The target is a DUF5640 domain-containing protein from Hymenobacter.

Target sequence: MRFYTTLLLSAFLLILSSCKEDTVAPTTLFGRQWYNTFTPDEKDFFTFRTTSQTIGWRYDAFRMEADGNFIEYGLGPTDAGEERPGTWTETGKYTYQIKFTDPQRQGYTLHVQGVDSETLKARRTY

Starting nanobody, numbered sequentially along the chain: QVQLQESGGGLVQAGGSLRLSCAASGSISSIDGMGWYRQAPGKEREFVAGIYSDGRTKYADSVKGRFTISRDNDTVYLQMNSLKPEDTAVYYCAALVRLPGPTGQYALYWGQGTQVTVSS

Backbone model:
Amino acid sequence: MRFYTTLLLSAFLLILSSCKEDTVAPTTLFGRQWYNTFTPDEKDFFTFRTTSQTIGWRYDAFRMEADGNFIEYGLGPTDAGEERPGTWTETGKYTYQIKFTDPQRQGYTLHVQGVDSETLKARRTY
Amino acid sequence: QVQLQESGGGLVQAGGSLRLSCAASGSISSIDGMGWYRQAPGKEREFVAGIYSDGRTKYADSVKGRFTISRDNDTVYLQMNSLKPEDTAVYYCAALVRLPGPTGQYALYWGQGTQVTVSS
């Protein structure tokens, strides 16, 4: 009885592991910084670009790494640049859960579409 | 939404002055700041000056001491003194608008632009 139960648990874990291979993030998404242009569409997706789009008042950018690292960039209370490190996990096609290293900072779901070498569109939901 | 109407552009000799105006209308209660950007031919649009709803101002280094931004109700002004040929551009009014919802996200809304030409 105990040995068969252990084997069933092991087989269940292997099945769960193989499901992760069905989700793939676009390779163009990683290894670069994406700057918010503050230009939303009708569905509240914002256009981001790989070139800096400093607007003079607000700064919002992010970087994703293939290893699961995530960094958000913004302005702190003194208008100085602020890095907000965390992690991403894929929860659906082009859909990522963001969790910050700082437990006081609320994470979000990042929805990505239209990724190419220079632009993407992204929406945050909380 | 927010509508922006610029005026005051034109042709001026180097060393001269112009005053740009931008009137905001529509959903103006969500405006956190108004300001000016400019775009010269073949260049990217760049920030010039901005004024927040709390009255704080910001200027690009290239215009500090020559340009002054001010606000009267829902109209923002850019006084441009000691104009140089390098100031030649289309000047765009911009409004920084806080979007509804828990995210605290911002969007930029743009005017149509007004041409400023500074002759040498």

All structures and binding outcomes here are computed predictions, and none has been measured.

Glycine in place of the binder's Ala107, in CDR3, is predicted to weaken binding sharply. The alanine rests against target Pro40, and without it the complex cannot be modelled reliably. Losing the methyl group probably removes a snug contact and loosens the loop.

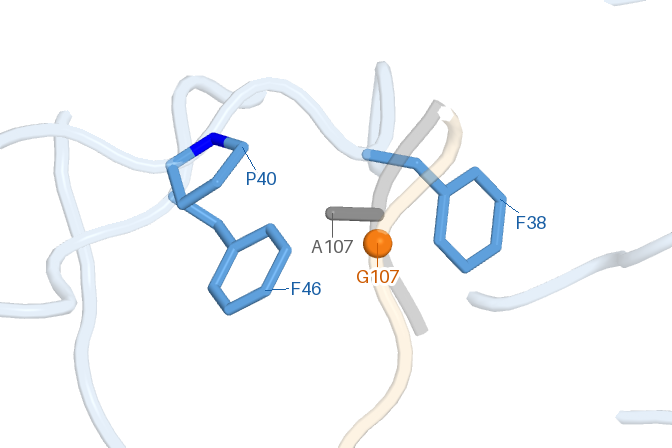
Glycine in place of Ala107 near target Phe38, Pro40 and Phe46, with the old side chain gray, the new one orange and target residues blue. Throughout, dashed lines are the polar contacts of just the one model drawn; the description keeps to bonds found in a majority of the models.

Isoleucine in place of Thr103, proline in place of Tyr106 and glycine in place of Ala107 together rank worse than the reference, still the starting design. Thr103 normally touches target Tyr126, while Tyr106 lies against target Phe38 and hydrogen-bonds to Arg58. Proline cannot supply that bond, but the variant's placement is too uncertain to apportion blame.

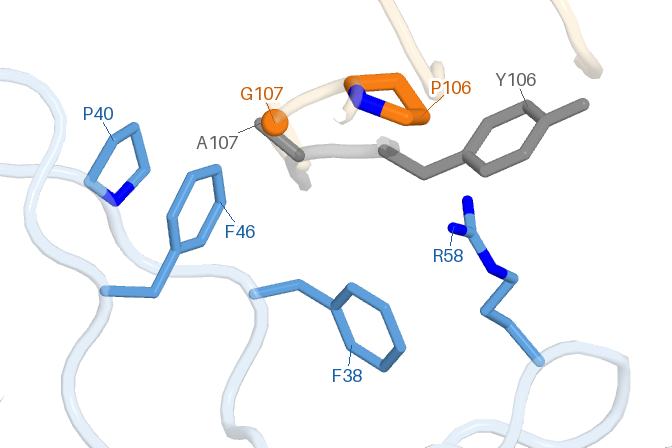
Proline at 106 and glycine at 107, with target Phe38, Pro40, Phe46 and Arg58.

Tyrosine in place of Gly50, in CDR2, scores far below the reference. The glycine just grazes target Trp57, and no dependable binding mode emerges for the variant. A large ring may crowd the space the tryptophan needs.

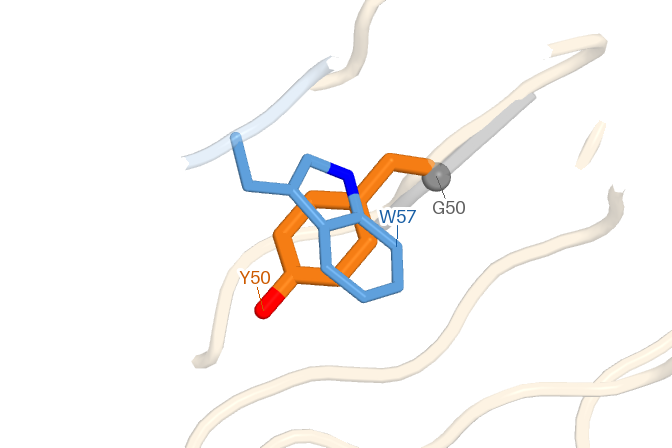
Tyrosine in place of Gly50 beside target Trp57, overlaid on the reference pose.

Valine in place of CDR3's Leu96 is expected to reduce affinity. Both side chains contact target Trp57 and Arg58, but the surroundings shift. The binder's Tyr52 moves its backbone hydrogen bond from target Trp57 to Gly56, and framework residues Tyr37 and Phe47 lose packing against target Ile55 and Gly56, respectively. Valine's branching near the backbone may seat this stretch less well.

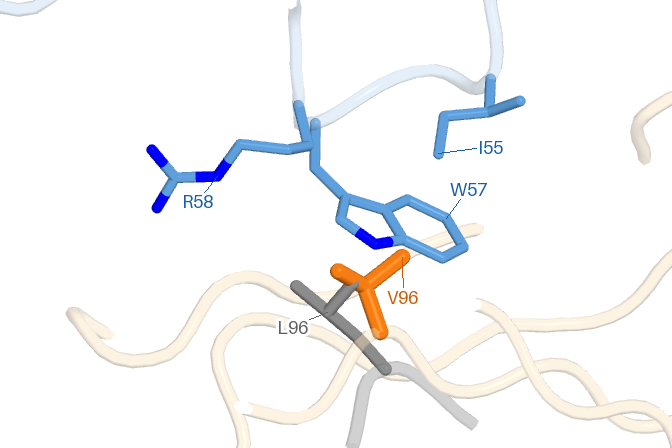
Valine in place of Leu96, with target Ile55, Trp57 and Arg58.

Phenylalanine in place of Leu96 with aspartate in place of Ala107 is expected to hurt badly. The modelled complex is unreliable. Extra bulk beside target Trp57 and Arg58, or a charge against nonpolar Pro40, could each be responsible.

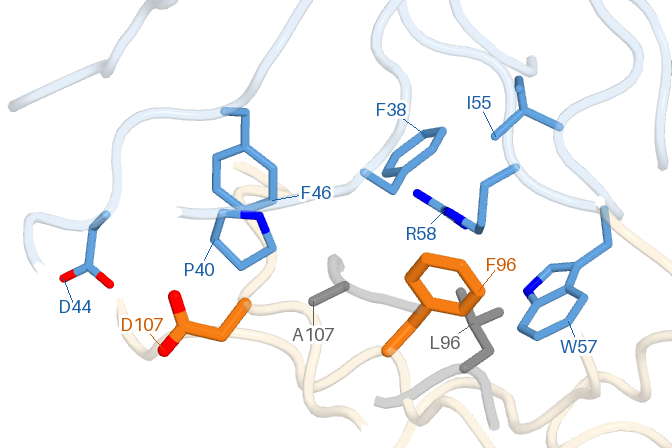
Phenylalanine at 96 and aspartate at 107, with target residues including Pro40, Trp57 and Arg58.

Glycine in place of Met34 (CDR1) and lysine in place of Arg56 (CDR2) rank far worse, with no convincing docked arrangement. The original residues only brush target Trp57 and Asp79, respectively, so contacts explain little. Position 34 usually faces a nanobody's core, which glycine might destabilize.

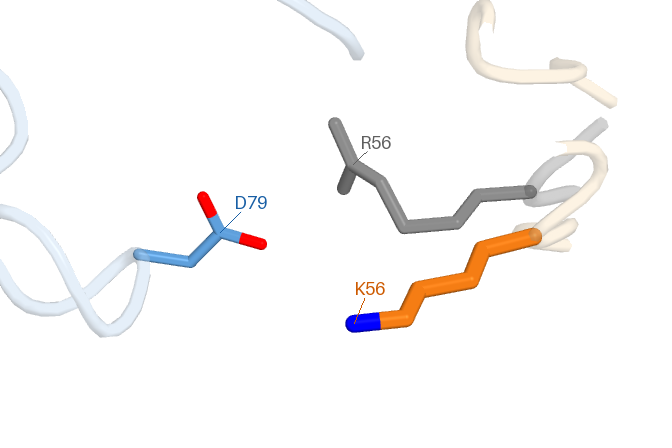
Lysine in place of Arg56 near target Asp79, overlaid on the reference pose.

Glycine in place of Thr103 and methionine in place of Gln105 score below the reference. Methionine keeps glutamine's contact with target Phe46, whereas glycine hardly reaches target Tyr126. That thinner contact may be the cost, though the edits are not separated.

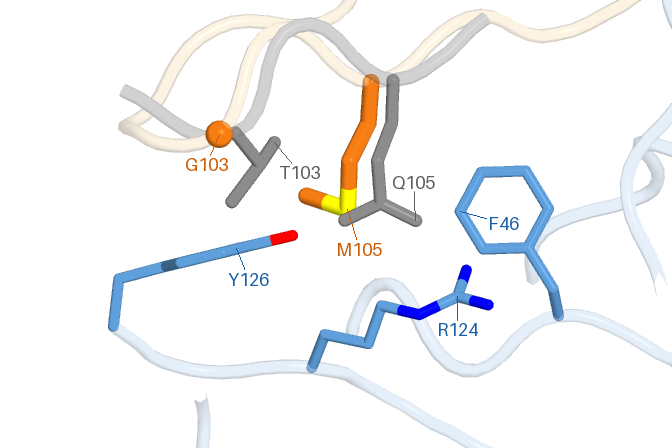
Methionine at 105 and glycine at 103, with target Phe46, Arg124 and Tyr126.

Alanine in place of Gly33, tyrosine in place of Thr103 and glycine in place of Ala107 are predicted to weaken binding greatly. Gly33 in CDR1 skims target Trp57, and the variant's own contacts cannot be trusted. Glycine at 107 alone gives a similar drop, so little can be said about the other edits.

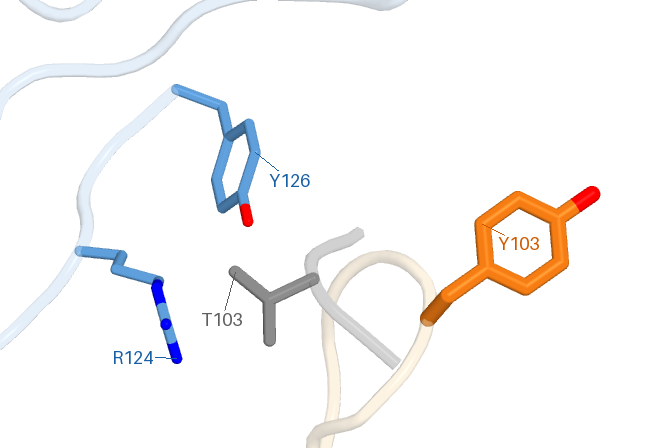
Tyrosine in place of Thr103 near target Arg124 and Tyr126, overlaid on the reference pose.

Tyrosine in place of CDR2's Ile51 and leucine in place of Ala107 rank far worse, leaving the binding mode uncertain. Ile51 has only marginal contact with target Trp57 and typically points inward. Tyrosine might disturb the fold, or leucine might be too large beside target Pro40.

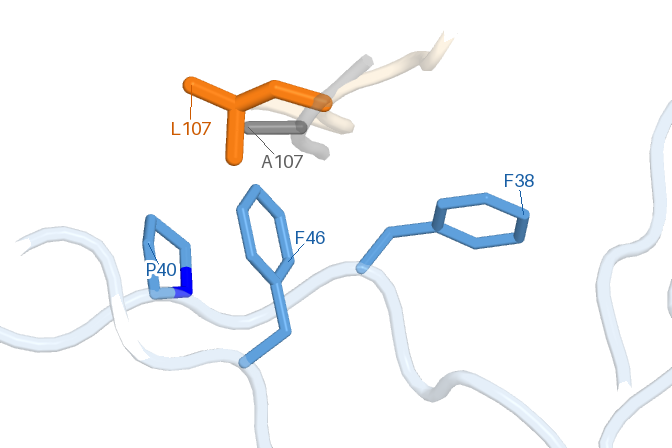
Leucine in place of Ala107, with target Phe38, Pro40 and Phe46.

Glutamate in place of Tyr52, lysine in place of Gly104 and phenylalanine in place of Tyr106 are expected to enhance affinity, and this variant becomes the reference. Glu52 gives up tyrosine's hydrogen bond to the target Trp57 backbone, but stays against that residue and forms a salt bridge with Arg58. Lys104 reaches target Tyr126, where glycine had no stable contact. Phe106 loses the hydrogen bond to Arg58 and sits more loosely, while the binder's Tyr37 and Lys58 gain contact with Trp57. The charge pairing is a plausible contributor, though no edit is isolated.

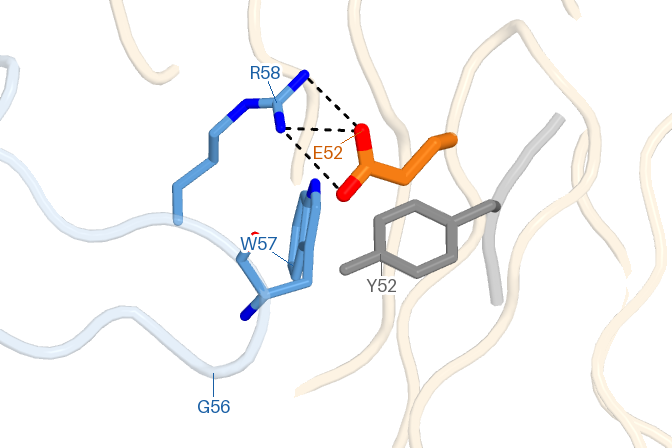
Glutamate in place of Tyr52, with target Gly56, Trp57 and Arg58.

Isoleucine in place of Asp32, arginine in place of Pro100 and tyrosine in place of Leu108 score below the new reference. Isoleucine cannot keep the salt bridge from CDR1's Asp32 to target Arg58, a likely cost. Arg100, like proline, scarcely meets target Asp44. Tyr108 retains the backbone hydrogen bond with target Phe38 but trades contact with Ile55 for Phe38, and the binder's Tyr37 also lets go of Ile55.

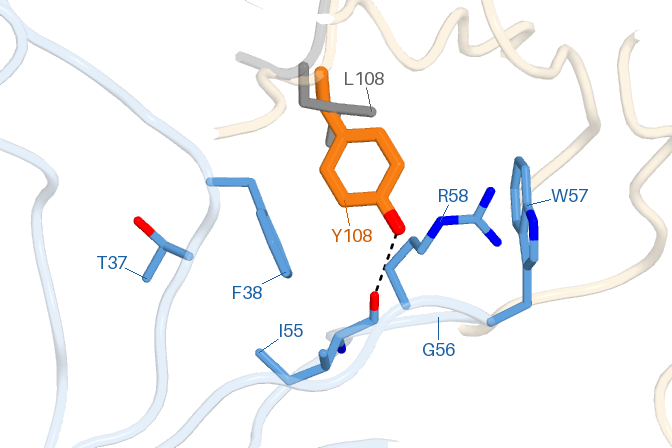
Tyrosine in place of Leu108, with target residues including Phe38, Ile55 and Trp57.

Alanine in place of Leu96 is predicted to strengthen binding and is carried forward. Leucine in the reference touches target Phe38, Ile55, Trp57 and Arg58, while alanine keeps only Trp57, and the binder's Tyr37 loses its hold on Ile55. In exchange, Thr103 meets target Arg123, Lys104 hydrogen-bonds to target Gln106, and Phe106 settles against target Phe38. Alanine may free CDR3 to sit better. Since valine ranks worse than leucine in the starting design, shape or context probably matters as well as size.

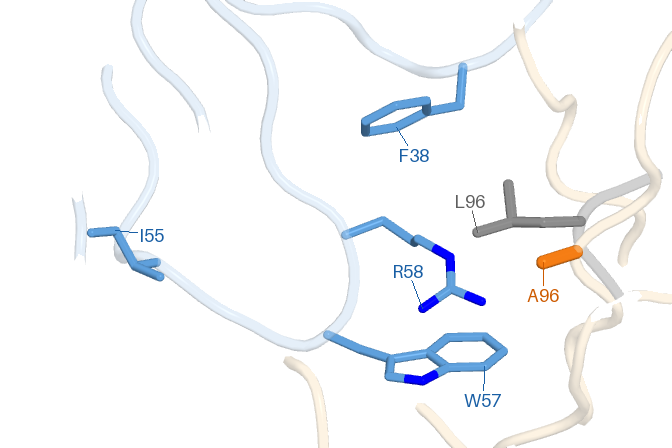
Alanine in place of Leu96, with target Phe38, Ile55, Trp57 and Arg58.

Isoleucine in place of Gly35, methionine in place of Glu52 and isoleucine in place of Lys104 are expected to reduce affinity severely. No reliable complex is found. The new side chains cannot reproduce Glu52's bonds to target Trp57 and Arg58, or Lys104's to Gln106. Bulk at CDR1 position 35 may also crowd Trp57.

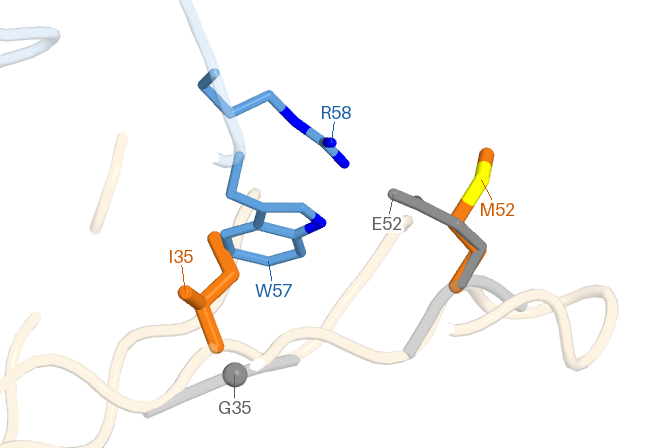
Methionine at 52 and isoleucine at 35 near target Trp57 and Arg58, overlaid on the reference pose.

Glutamine in place of Glu52 with alanine in place of Pro102 ranks worse. Neutral glutamine makes a hydrogen bond to target Arg58 instead of a salt bridge, and drops the bond to Trp57. Ala102 loses proline's contact with target Thr125 and its backbone hydrogen bond with Tyr126, and the binder's Thr103 and Phe106 lose contacts too. Either the missing charge or a floppier CDR3 could explain this.

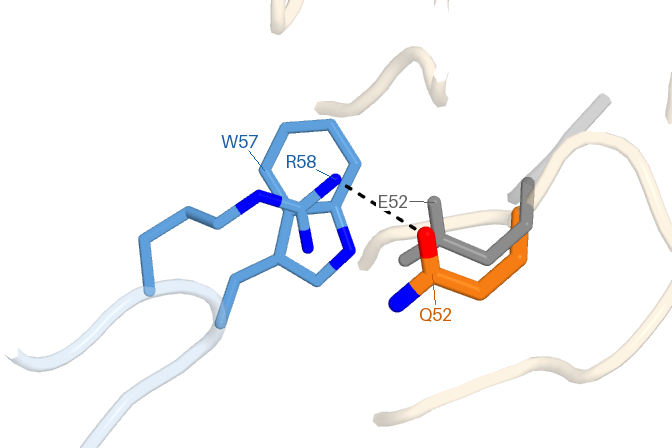
Glutamine in place of Glu52, with target Trp57 and Arg58.

Tyrosine in place of Thr103 and glycine in place of Phe106 score about level with the reference, which stays. Tyr103 keeps threonine's contacts with target Asp44 and Arg123 and adds Thr125, while Gly106 gives up the ring's packing against target Phe38 and Arg58. The binder's Ala107 gains target Phe46, but Pro102 loses its backbone bond. Gains and losses may cancel.

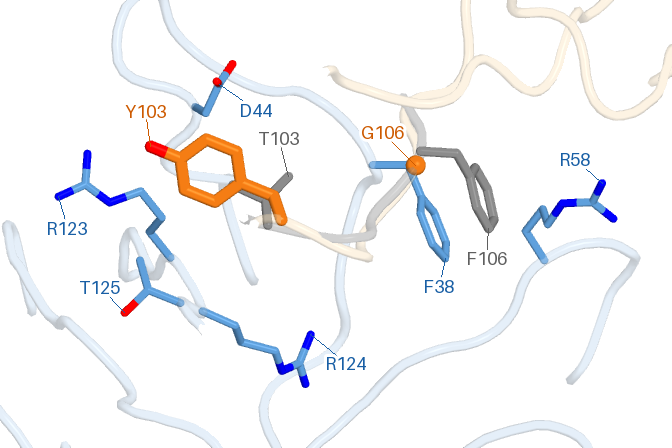
Tyrosine at 103 and glycine at 106, with target residues including Phe38, Arg58, Arg123 and Thr125.

Tyrosine in place of Leu99 and lysine in place of Thr103 are expected to help, and both are kept. Tyr99 preserves leucine's contacts with target Pro40 and Phe46 and adds a hydrogen bond to Asp44, suiting a patch that is partly nonpolar and partly acidic. Lys103 leaves target Asp44 and Arg123 to take over Lys104's contacts with Gln106 and Tyr126. Pro102 loses its backbone bond, while the binder's Tyr37 gains one to target Thr54. Either edit could drive the gain.

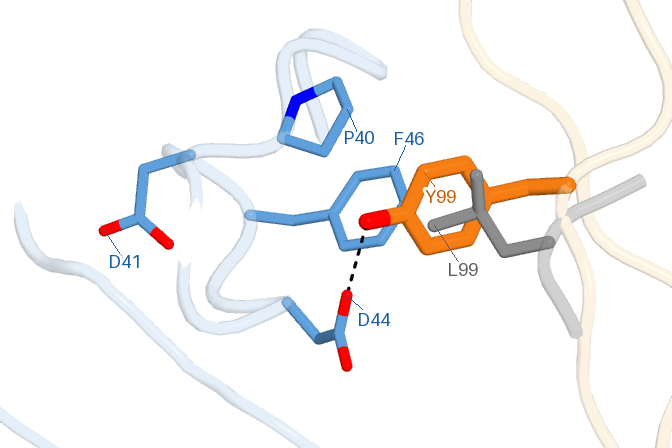
Tyrosine in place of Leu99, with target Pro40, Asp41, Asp44 and Phe46.

This last variant is the best overall, ranking far above the start with a confidently predicted interface. It carries Glu52, Ala96, Tyr99, Lys103, Lys104 and Phe106.

Final sequence: QVQLQESGGGLVQAGGSLRLSCAASGSISSIDGMGWYRQAPGKEREFVAGIESDGRTKYADSVKGRFTISRDNDTVYLQMNSLKPEDTAVYYCAAAVRYPGPKKQFALYWGQGTQVTVSS

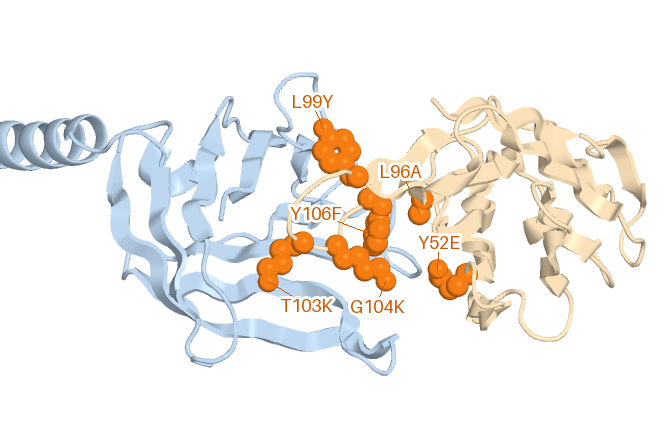
The final complex, with the target pale blue, the binder pale orange and side chains that differ from the start as orange spheres.

The predictions favor a binder built around target Trp57 and Arg58. Acidic side chains at binder positions 32 and 52 pair with the arginine, while Tyr37, Phe47 and a small Ala96 surround the tryptophan. Binder Tyr37, Lys58 and Leu108 hydrogen-bond to the target backbone at Thr54, Gly56 and Phe38, respectively.

Along CDR3, they favor alanine at 107 against target Pro40, a hydrogen-bonding aromatic at 99 for Phe46 and Asp44, and a lysine at 103 or 104 reaching Gln106 and Tyr126. They argue against glycine at 107, valine at 96 and a large ring at 50. Less certainly, because those edits come in combinations, they also argue against neutralizing 32 or 52, enlarging 35, and adding bulk or charge at 107.